# Nanobody variants against an Acinetobacter thioredoxin family protein

The target was a thioredoxin family protein from Acinetobacter: MSEITVLTLDNFSSAIRGEDHLDEQIAIIFFSASWCQPCKNMKLVFQKAVENMSGSKVNFGIVDIAQSPNLAQQYGIKSVPSIAIFKASELVKVIAGETTFSHLMDEFKQVFNEVR

Starting nanobody, numbered sequentially along the chain: DVQLQESGGGSVQAGGSLTLSCTASGLVSSIYFSGWYRQAPGKERELIATIFSDGAITYKDSVQGRFIITRDNTGDNTKSTVTLQMNRLKPEDTAVYYCNTFSKKTLEFTWGQGTRVTVSS

Predicted structure:
Amino acid sequence: MSEITVLTLDNFSSAIRGEDHLDEQIAIIFFSASWCQPCKNMKLVFQKAVENMSGSKVNFGIVDIAQSPNLAQQYGIKSVPSIAIFKASELVKVIAGETTFSHLMDEFKQVFNEVR
Amino acid sequence: DVQLQESGGGSVQAGGSLTLSCTASGLVSSIYFSGWYRQAPGKERELIATIFSDGAITYKDSVQGRFIITRDNTGDNTKSTVTLQMNRLKPEDTAVYYCNTFSKKTLEFTWGQGTRVTVSS
Repeated sequence: MSEITVLTLDNFSSAIRGEDHLDEQIAIIFFSASWCQPCKNMKLVFQKAVENMSGSKVNFGIVDIAQSPNLAQQYGIKSVPSIAIFKASELVKVIAGETTFSHLMDEFKQVFNEVR
Repeated sequence: DVQLQESGGGSVQAGGSLTLSCTASGLVSSIYFSGWYRQAPGKERELIATIFSDGAITYKDSVQGRFIITRDNTGDNTKSTVTLQMNRLKPEDTAVYYCNTFSKKTLEFTWGQGTRVTVSS
């Protein structure tokens, strides 16, 4: 079963940094609210993407913006659902709103293929 | 949609008090939570207090016991005012203070313009 970690202030830094020794760690974080229907729809898309990336060294996480609104503010997340992509602890892309599985995977591939 | 208007900033001596207000208008029944943030010179903006539509409240440890967040909604739901009562102010509380709201209708955060608080020693 693919694992998506619930993130708060306590564990967010570790999730985007990974095992602390990887300067190429990718973390993909889904900002959501549990009651929000577009977020529920996007969660299914996100879960499918996580399963499709089984075996990768990507950290997957979810933030509840009601529980952790400060994380949303800190990274400039203006709405939900949103997916934030980090590379080497640095935010490199935010995908706002609902999107398709195909588009989401294309965005991930762009981040994976970017030259340092 | 929700529109925010902040007020109440100013200068005060250490040990003094100030009250900040953030009045939301528009579709205020859609507000899920409101928060107060501050940004001190040279620092990142930080969340200091949150109030939820069900009345739940959280505070950052550095303001716990000194700051009090409250909300007063008009009976017709045309306005919601979130107030931050700041007591026993310290020079470290000097910052620009911002309110925000999160709407469960638009699924977006809305920010106020900021109001400056200066605490002199």

All structures and binding outcomes were predicted by computation, and none was tested experimentally.

## S34A

The first variant removed the hydroxyl of binder S34, a CDR1 residue with no lasting target contact. Predicted affinity was lower, and the starting design remained the running best. A34 made no contact either, while binder E108 lost its contact with target S79, suggesting an indirect effect.

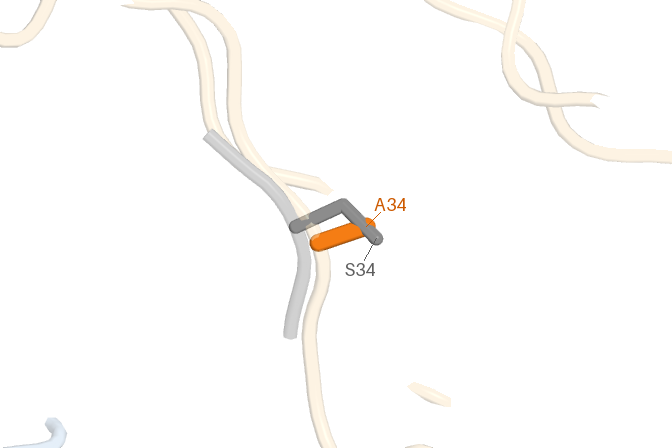
S34A, with the old side chain in gray and the new in orange; target residues, blue in close-ups, were too distant to draw here. Here and below, any dashes link polar atoms that lie close in one sampled model; the text follows the consensus of the predictions, so the two can differ.

## F33Y and F102L

Binder F33 in CDR1 lay against target I65, A66 and P69, and binder F102 in CDR3 against target W35, I65 and V80. With tyrosine and leucine in their places, predicted affinity was far lower, and the variant could not be placed reliably on the target. Either the added hydroxyl or the lost ring may have disturbed this nonpolar packing.

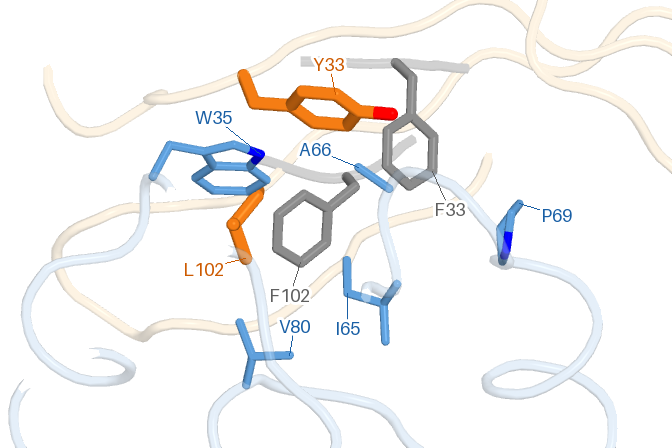
F102L and F33Y with target W35, I65, A66, P69 and V80.

## Y32D and T50I

Aspartate replaced binder Y32, which rested on target W35, and isoleucine replaced CDR2 residue T50, which grazed target P69. The pair gave much lower predicted affinity and was dropped. No dependable complex emerged. A carboxylate is probably a poor partner for tryptophan's ring, although T50I may have contributed.

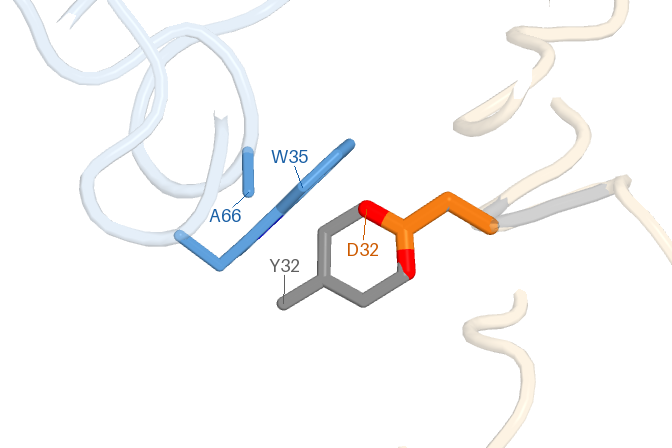
Y32D overlaid on the earlier design's pose, with target W35 and A66.

## F33M, F52Y, S53D and N100S

Before these replacements, binder F33 covered target I65, A66 and P69, and F52 in CDR2 touched target A66. Binder S53 and N100 had no regular partners on the target. Predicted affinity was higher, and this variant became the running best.

M33 kept the phenylalanine's contacts, and Y52 formed a hydrogen bond to the backbone of target A66. Binder F109 also reached target P69, while binder E108 eased away from target S79. Flexible, nonpolar methionine may have fitted the patch more comfortably, but no single replacement could be credited.

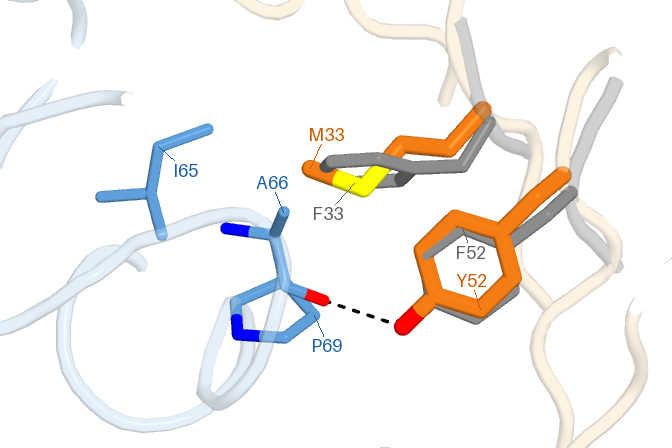
F33M and F52Y with target I65, A66 and P69.

## Y32P

Binder Y32, now touching target W35 and A66, was changed to proline. This lowered predicted affinity, so the tyrosine stayed. P32 still met W35 but no longer reached A66, and binder L107 lost its own contact with W35. The smaller, more rigid residue probably covered less surface and may have altered how the loops surrounded the tryptophan.

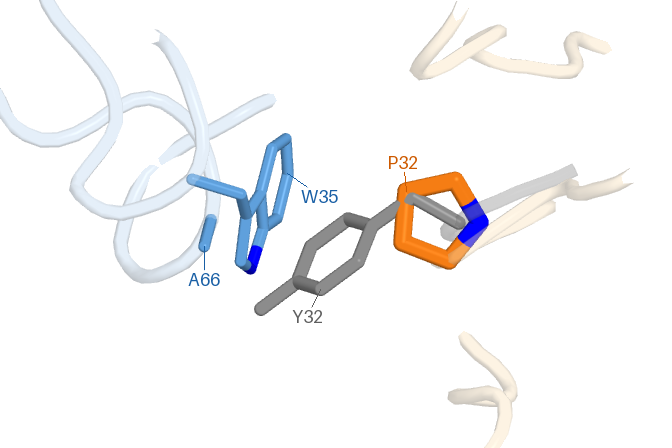
Y32P with target W35 and A66.

## Y32A, T50S, F102I and L107G

This variant reduced the size of binder Y32, F102 and L107, all neighbors of target W35, and of T50, which had no persistent contact. L107 also touched target C36, P38 and V80, and its backbone was hydrogen-bonded to that of V80. Predicted affinity fell far below the running best. The binding geometry became uncertain, probably because so much nonpolar surface around W35 was removed at once.

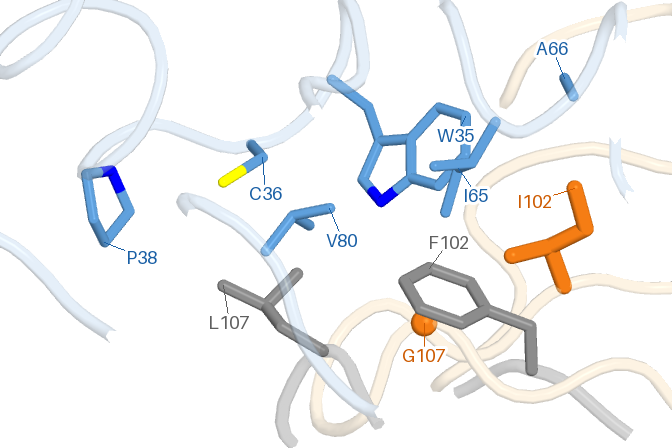
L107G and F102I with target W35, C36, P38, I65, A66 and V80.

## Y32W, L107R, E108I and F109D

Binder Y32, beside target W35 and A66, was enlarged, and a stretch of CDR3 was replaced. There, L107 lay against target W35, C36, P38 and V80, E108 brushed target K78 and S79, and F109 contacted target I65, P69, A72 and K78. The result was a large drop in predicted affinity, with no trustworthy model of the complex. Placing charges where leucine and phenylalanine had packed was a plausible cause, though not an isolated one.

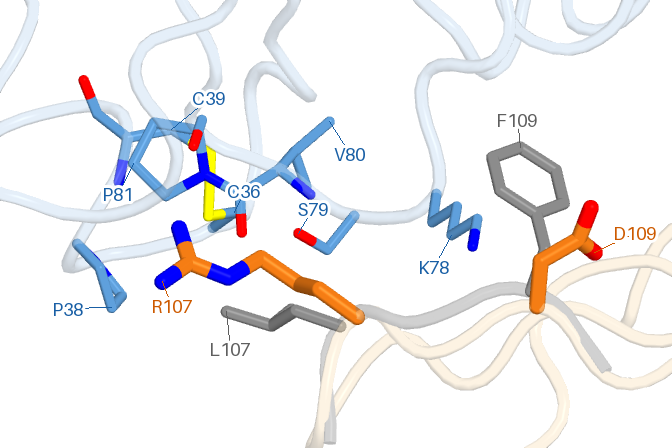
L107R and F109D overlaid on the earlier pose, with target C36, P38, C39 and K78 to P81.

## S29F, M33E, S34A and S100N

Of the binder residues replaced here, only M33 consistently touched the target, at I65, A66 and P69. Predicted affinity was much lower, and the running best stood. The new contacts could not be established. Glutamate would have found no complementary charge on that nonpolar patch, but the other replacements may have mattered too, since S34A alone had been unfavorable in the starting design.

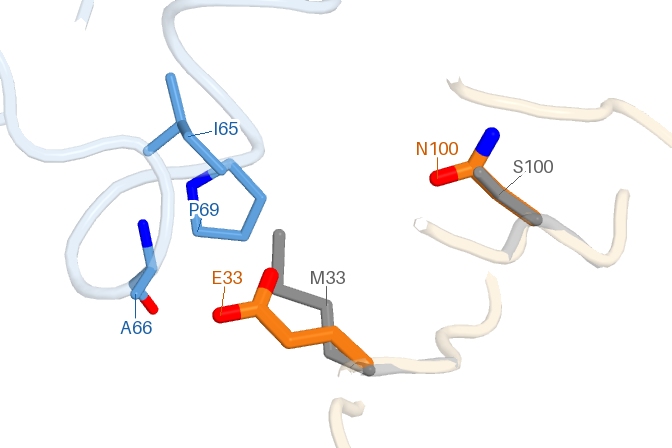
M33E and S100N overlaid on the earlier pose, with target I65, A66 and P69.

## K105S

Serine replaced binder K105, a CDR3 residue that did not engage the target. Predicted affinity was essentially unchanged, and the lysine was kept. S105 also stayed clear of the target, suggesting that length and charge mattered little here.

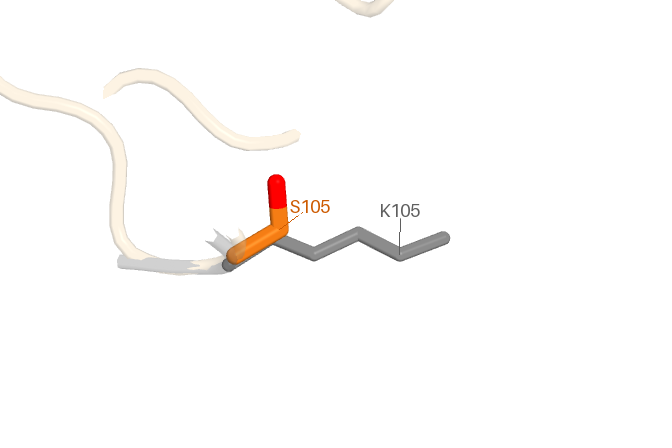
K105S, with no target residue near enough to draw.

## Y52L

Binder Y52, hydrogen-bonded to the backbone of target A66, was changed to leucine. Predicted affinity rose, making this variant the running best. L52 had no sustained target contact, so the contacts did not explain the gain. The hydrogen bond was apparently dispensable, perhaps because it only replaced bonds to water.

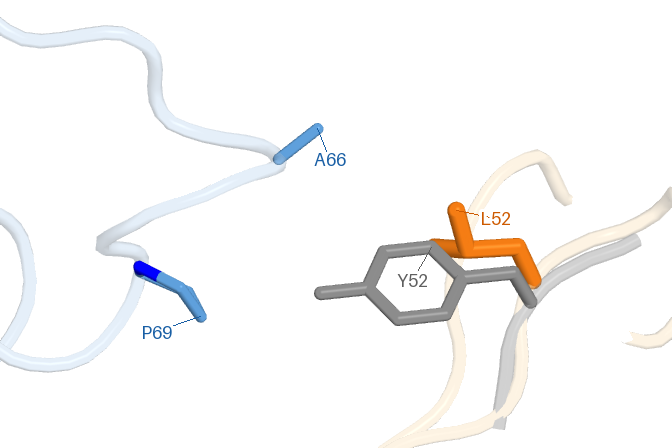
Y52L with target A66 and P69.

## T50S and K104Y

These replacements altered binder T50, at the fringe of target P69, and K104 in CDR3, which lay against target W35. Far lower predicted affinity ruled the variant out, and its position on the target was unresolved. A rigid ring may have crowded W35 where lysine's flexible chain had fitted, but T50S was never tested alone.

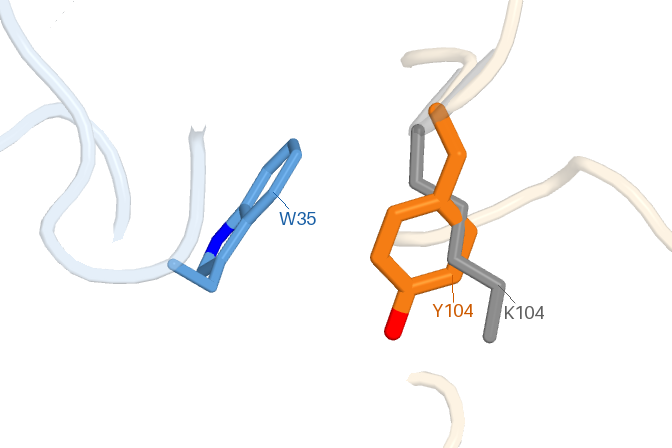
K104Y with target W35.

## Y32L, K104I, L107E and E108F

Binder Y32, K104 and L107 all touched target W35 before replacement, with Y32 now also hydrogen-bonded to it, while binder E108 skimmed target K78 and S79. Predicted affinity dropped sharply, and the replacements were discarded.

The nanobody shifted on the target. L32 still touched W35, but I104 lost contact and E107 kept only the backbone bond to target V80. F108 settled against target I65, A72, K78 and S79, much of the surface used by binder F109. Binder M33 left its patch for target W35, and binder Y37 reached target P69 and hydrogen-bonded to the target's A66 backbone. These new contacts apparently failed to make up for the lost packing.

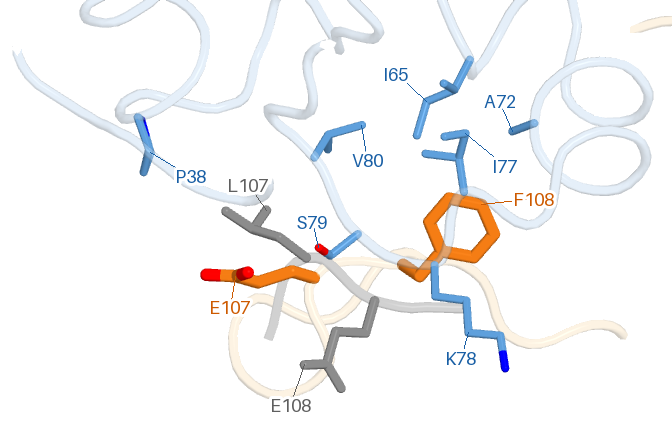
L107E and E108F with target P38, I65, A72 and I77 to V80.

## S34A and T58K

S34A was paired with a lysine at position 58 in CDR2. Neither original binder residue had a stable target contact. The variant had higher predicted affinity and became the running best.

A34 remained out of contact, and K58 only grazed target Q67, too little to explain the gain clearly. The earlier loss with S34A alone hinted that K58 was responsible, but that test used a different background, so the contributions remained unresolved.

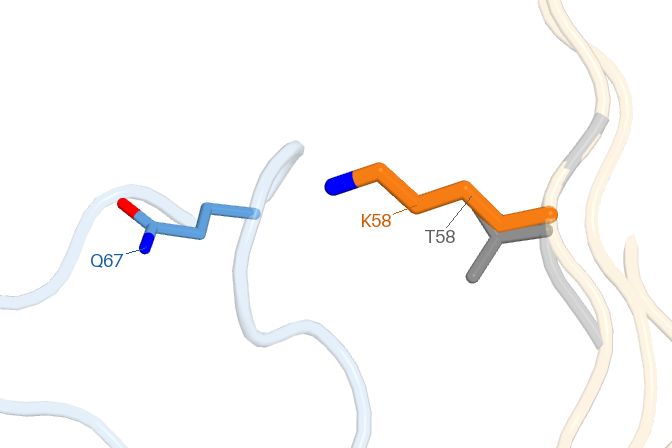
T58K with target Q67.

## Y32F, M33I, L107I and F109I

This variant put nonpolar replacements at binder Y32 and L107, both on target W35, and at M33 and F109, both on target I65. Predicted affinity was far below that of the running best, and no reliable arrangement was found. Nonpolar character alone seemed insufficient. Isoleucine branches close to the backbone and may have fitted poorly, though the loss could not be traced to one position.

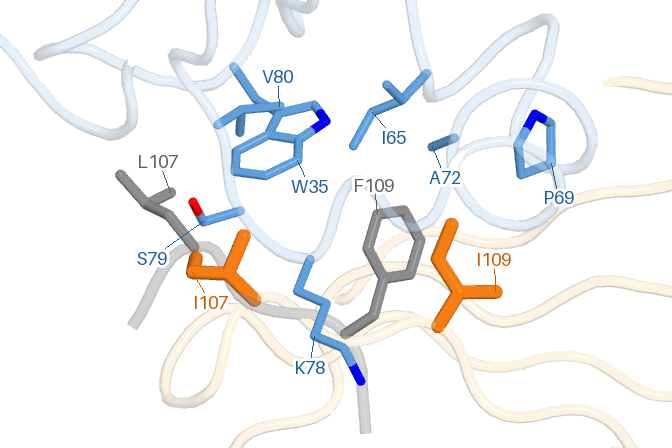
L107I and F109I with target W35, I65, P69, A72 and K78 to V80.

## T50L, K104R, L107T and F109D

Among the residues replaced, binder T50 lightly touched target P69 and binder K104 met target W35. Binder L107 and F109 made both side-chain contacts and backbone hydrogen bonds with target V80 and K78, respectively. Predicted affinity fell steeply, leaving the running best in place and the new contacts undefined. Smaller, polar side chains at 107 and 109 probably weakened the packing, although the other replacements could have shared the blame.

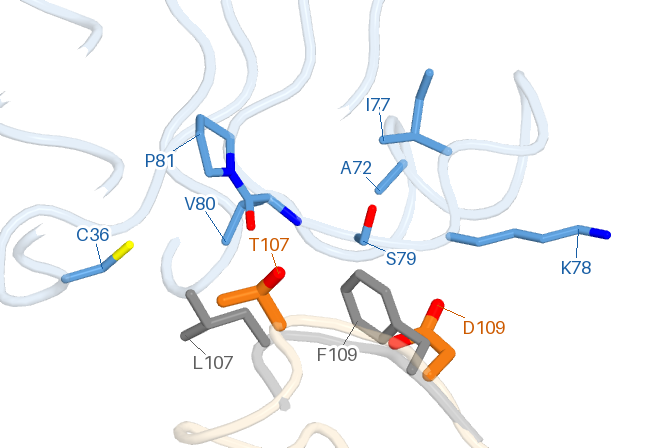
L107T and F109D overlaid on the earlier pose, with target C36, A72 and I77 to P81.

## F102V, K104V, L107R and F109L

These replacements all lay in binder CDR3, where F102, K104 and L107 surrounded target W35 and F109 touched target I65, A72 and K78. The variant had much lower predicted affinity and was not kept. Its binding mode could not be determined. Losing both aromatic rings and adding a charge at 107 were plausible causes that could not be separated.

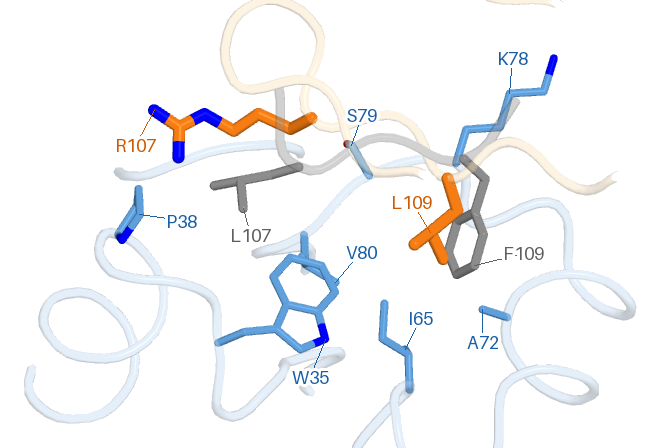
L107R and F109L with target W35, P38, I65, A72 and K78 to V80.

## Final design and predicted preferences

The best design overall was the variant that added S34A and T58K: DVQLQESGGGSVQAGGSLTLSCTASGLVSSIYMAGWYRQAPGKERELIATILDDGAIKYKDSVQGRFIITRDNTGDNTKSTVTLQMNRLKPEDTAVYYCSTFSKKTLEFTWGQGTRVTVSS

Relative to the start, it carried F33M, S34A, F52L, S53D, T58K and N100S. Its predicted affinity was far higher, and its interface was modeled with confidence.

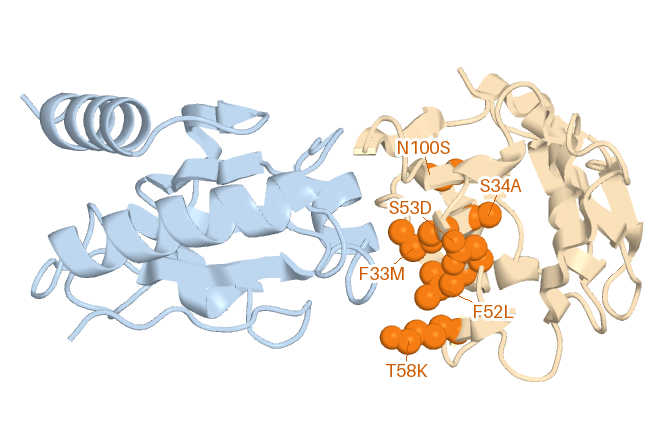
The final complex, with the target pale blue, the binder pale orange and side chains that differ from the start as orange spheres.

The predictions favored keeping the nonpolar core of CDR3. Aromatic F102 bridged target W35, I65 and V80, aliphatic L107 covered target W35, C36, P38 and V80, and aromatic F109 lay against target I65, A72 and K78. The backbones of L107 and F109 were hydrogen-bonded to those of target V80 and K78.

Around this core, the favored binder presented the ring of Y32 and the long chain of K104 to target W35, and flexible, nonpolar M33 to target I65, A66 and P69. Framework Y37, R45 and W111 met target Q73, while framework L47 met target P69 and N70.

The predictions argued against proline at binder position 32 and against combinations that put charge at 32, 33, 107 or 109, or smaller or beta-branched side chains at 102, 107 or 109. Those combinations did not reveal individual tolerances. Every gain in predicted affinity preserved the CDR3 core and came with replacements mostly at the edge of the interface or outside it.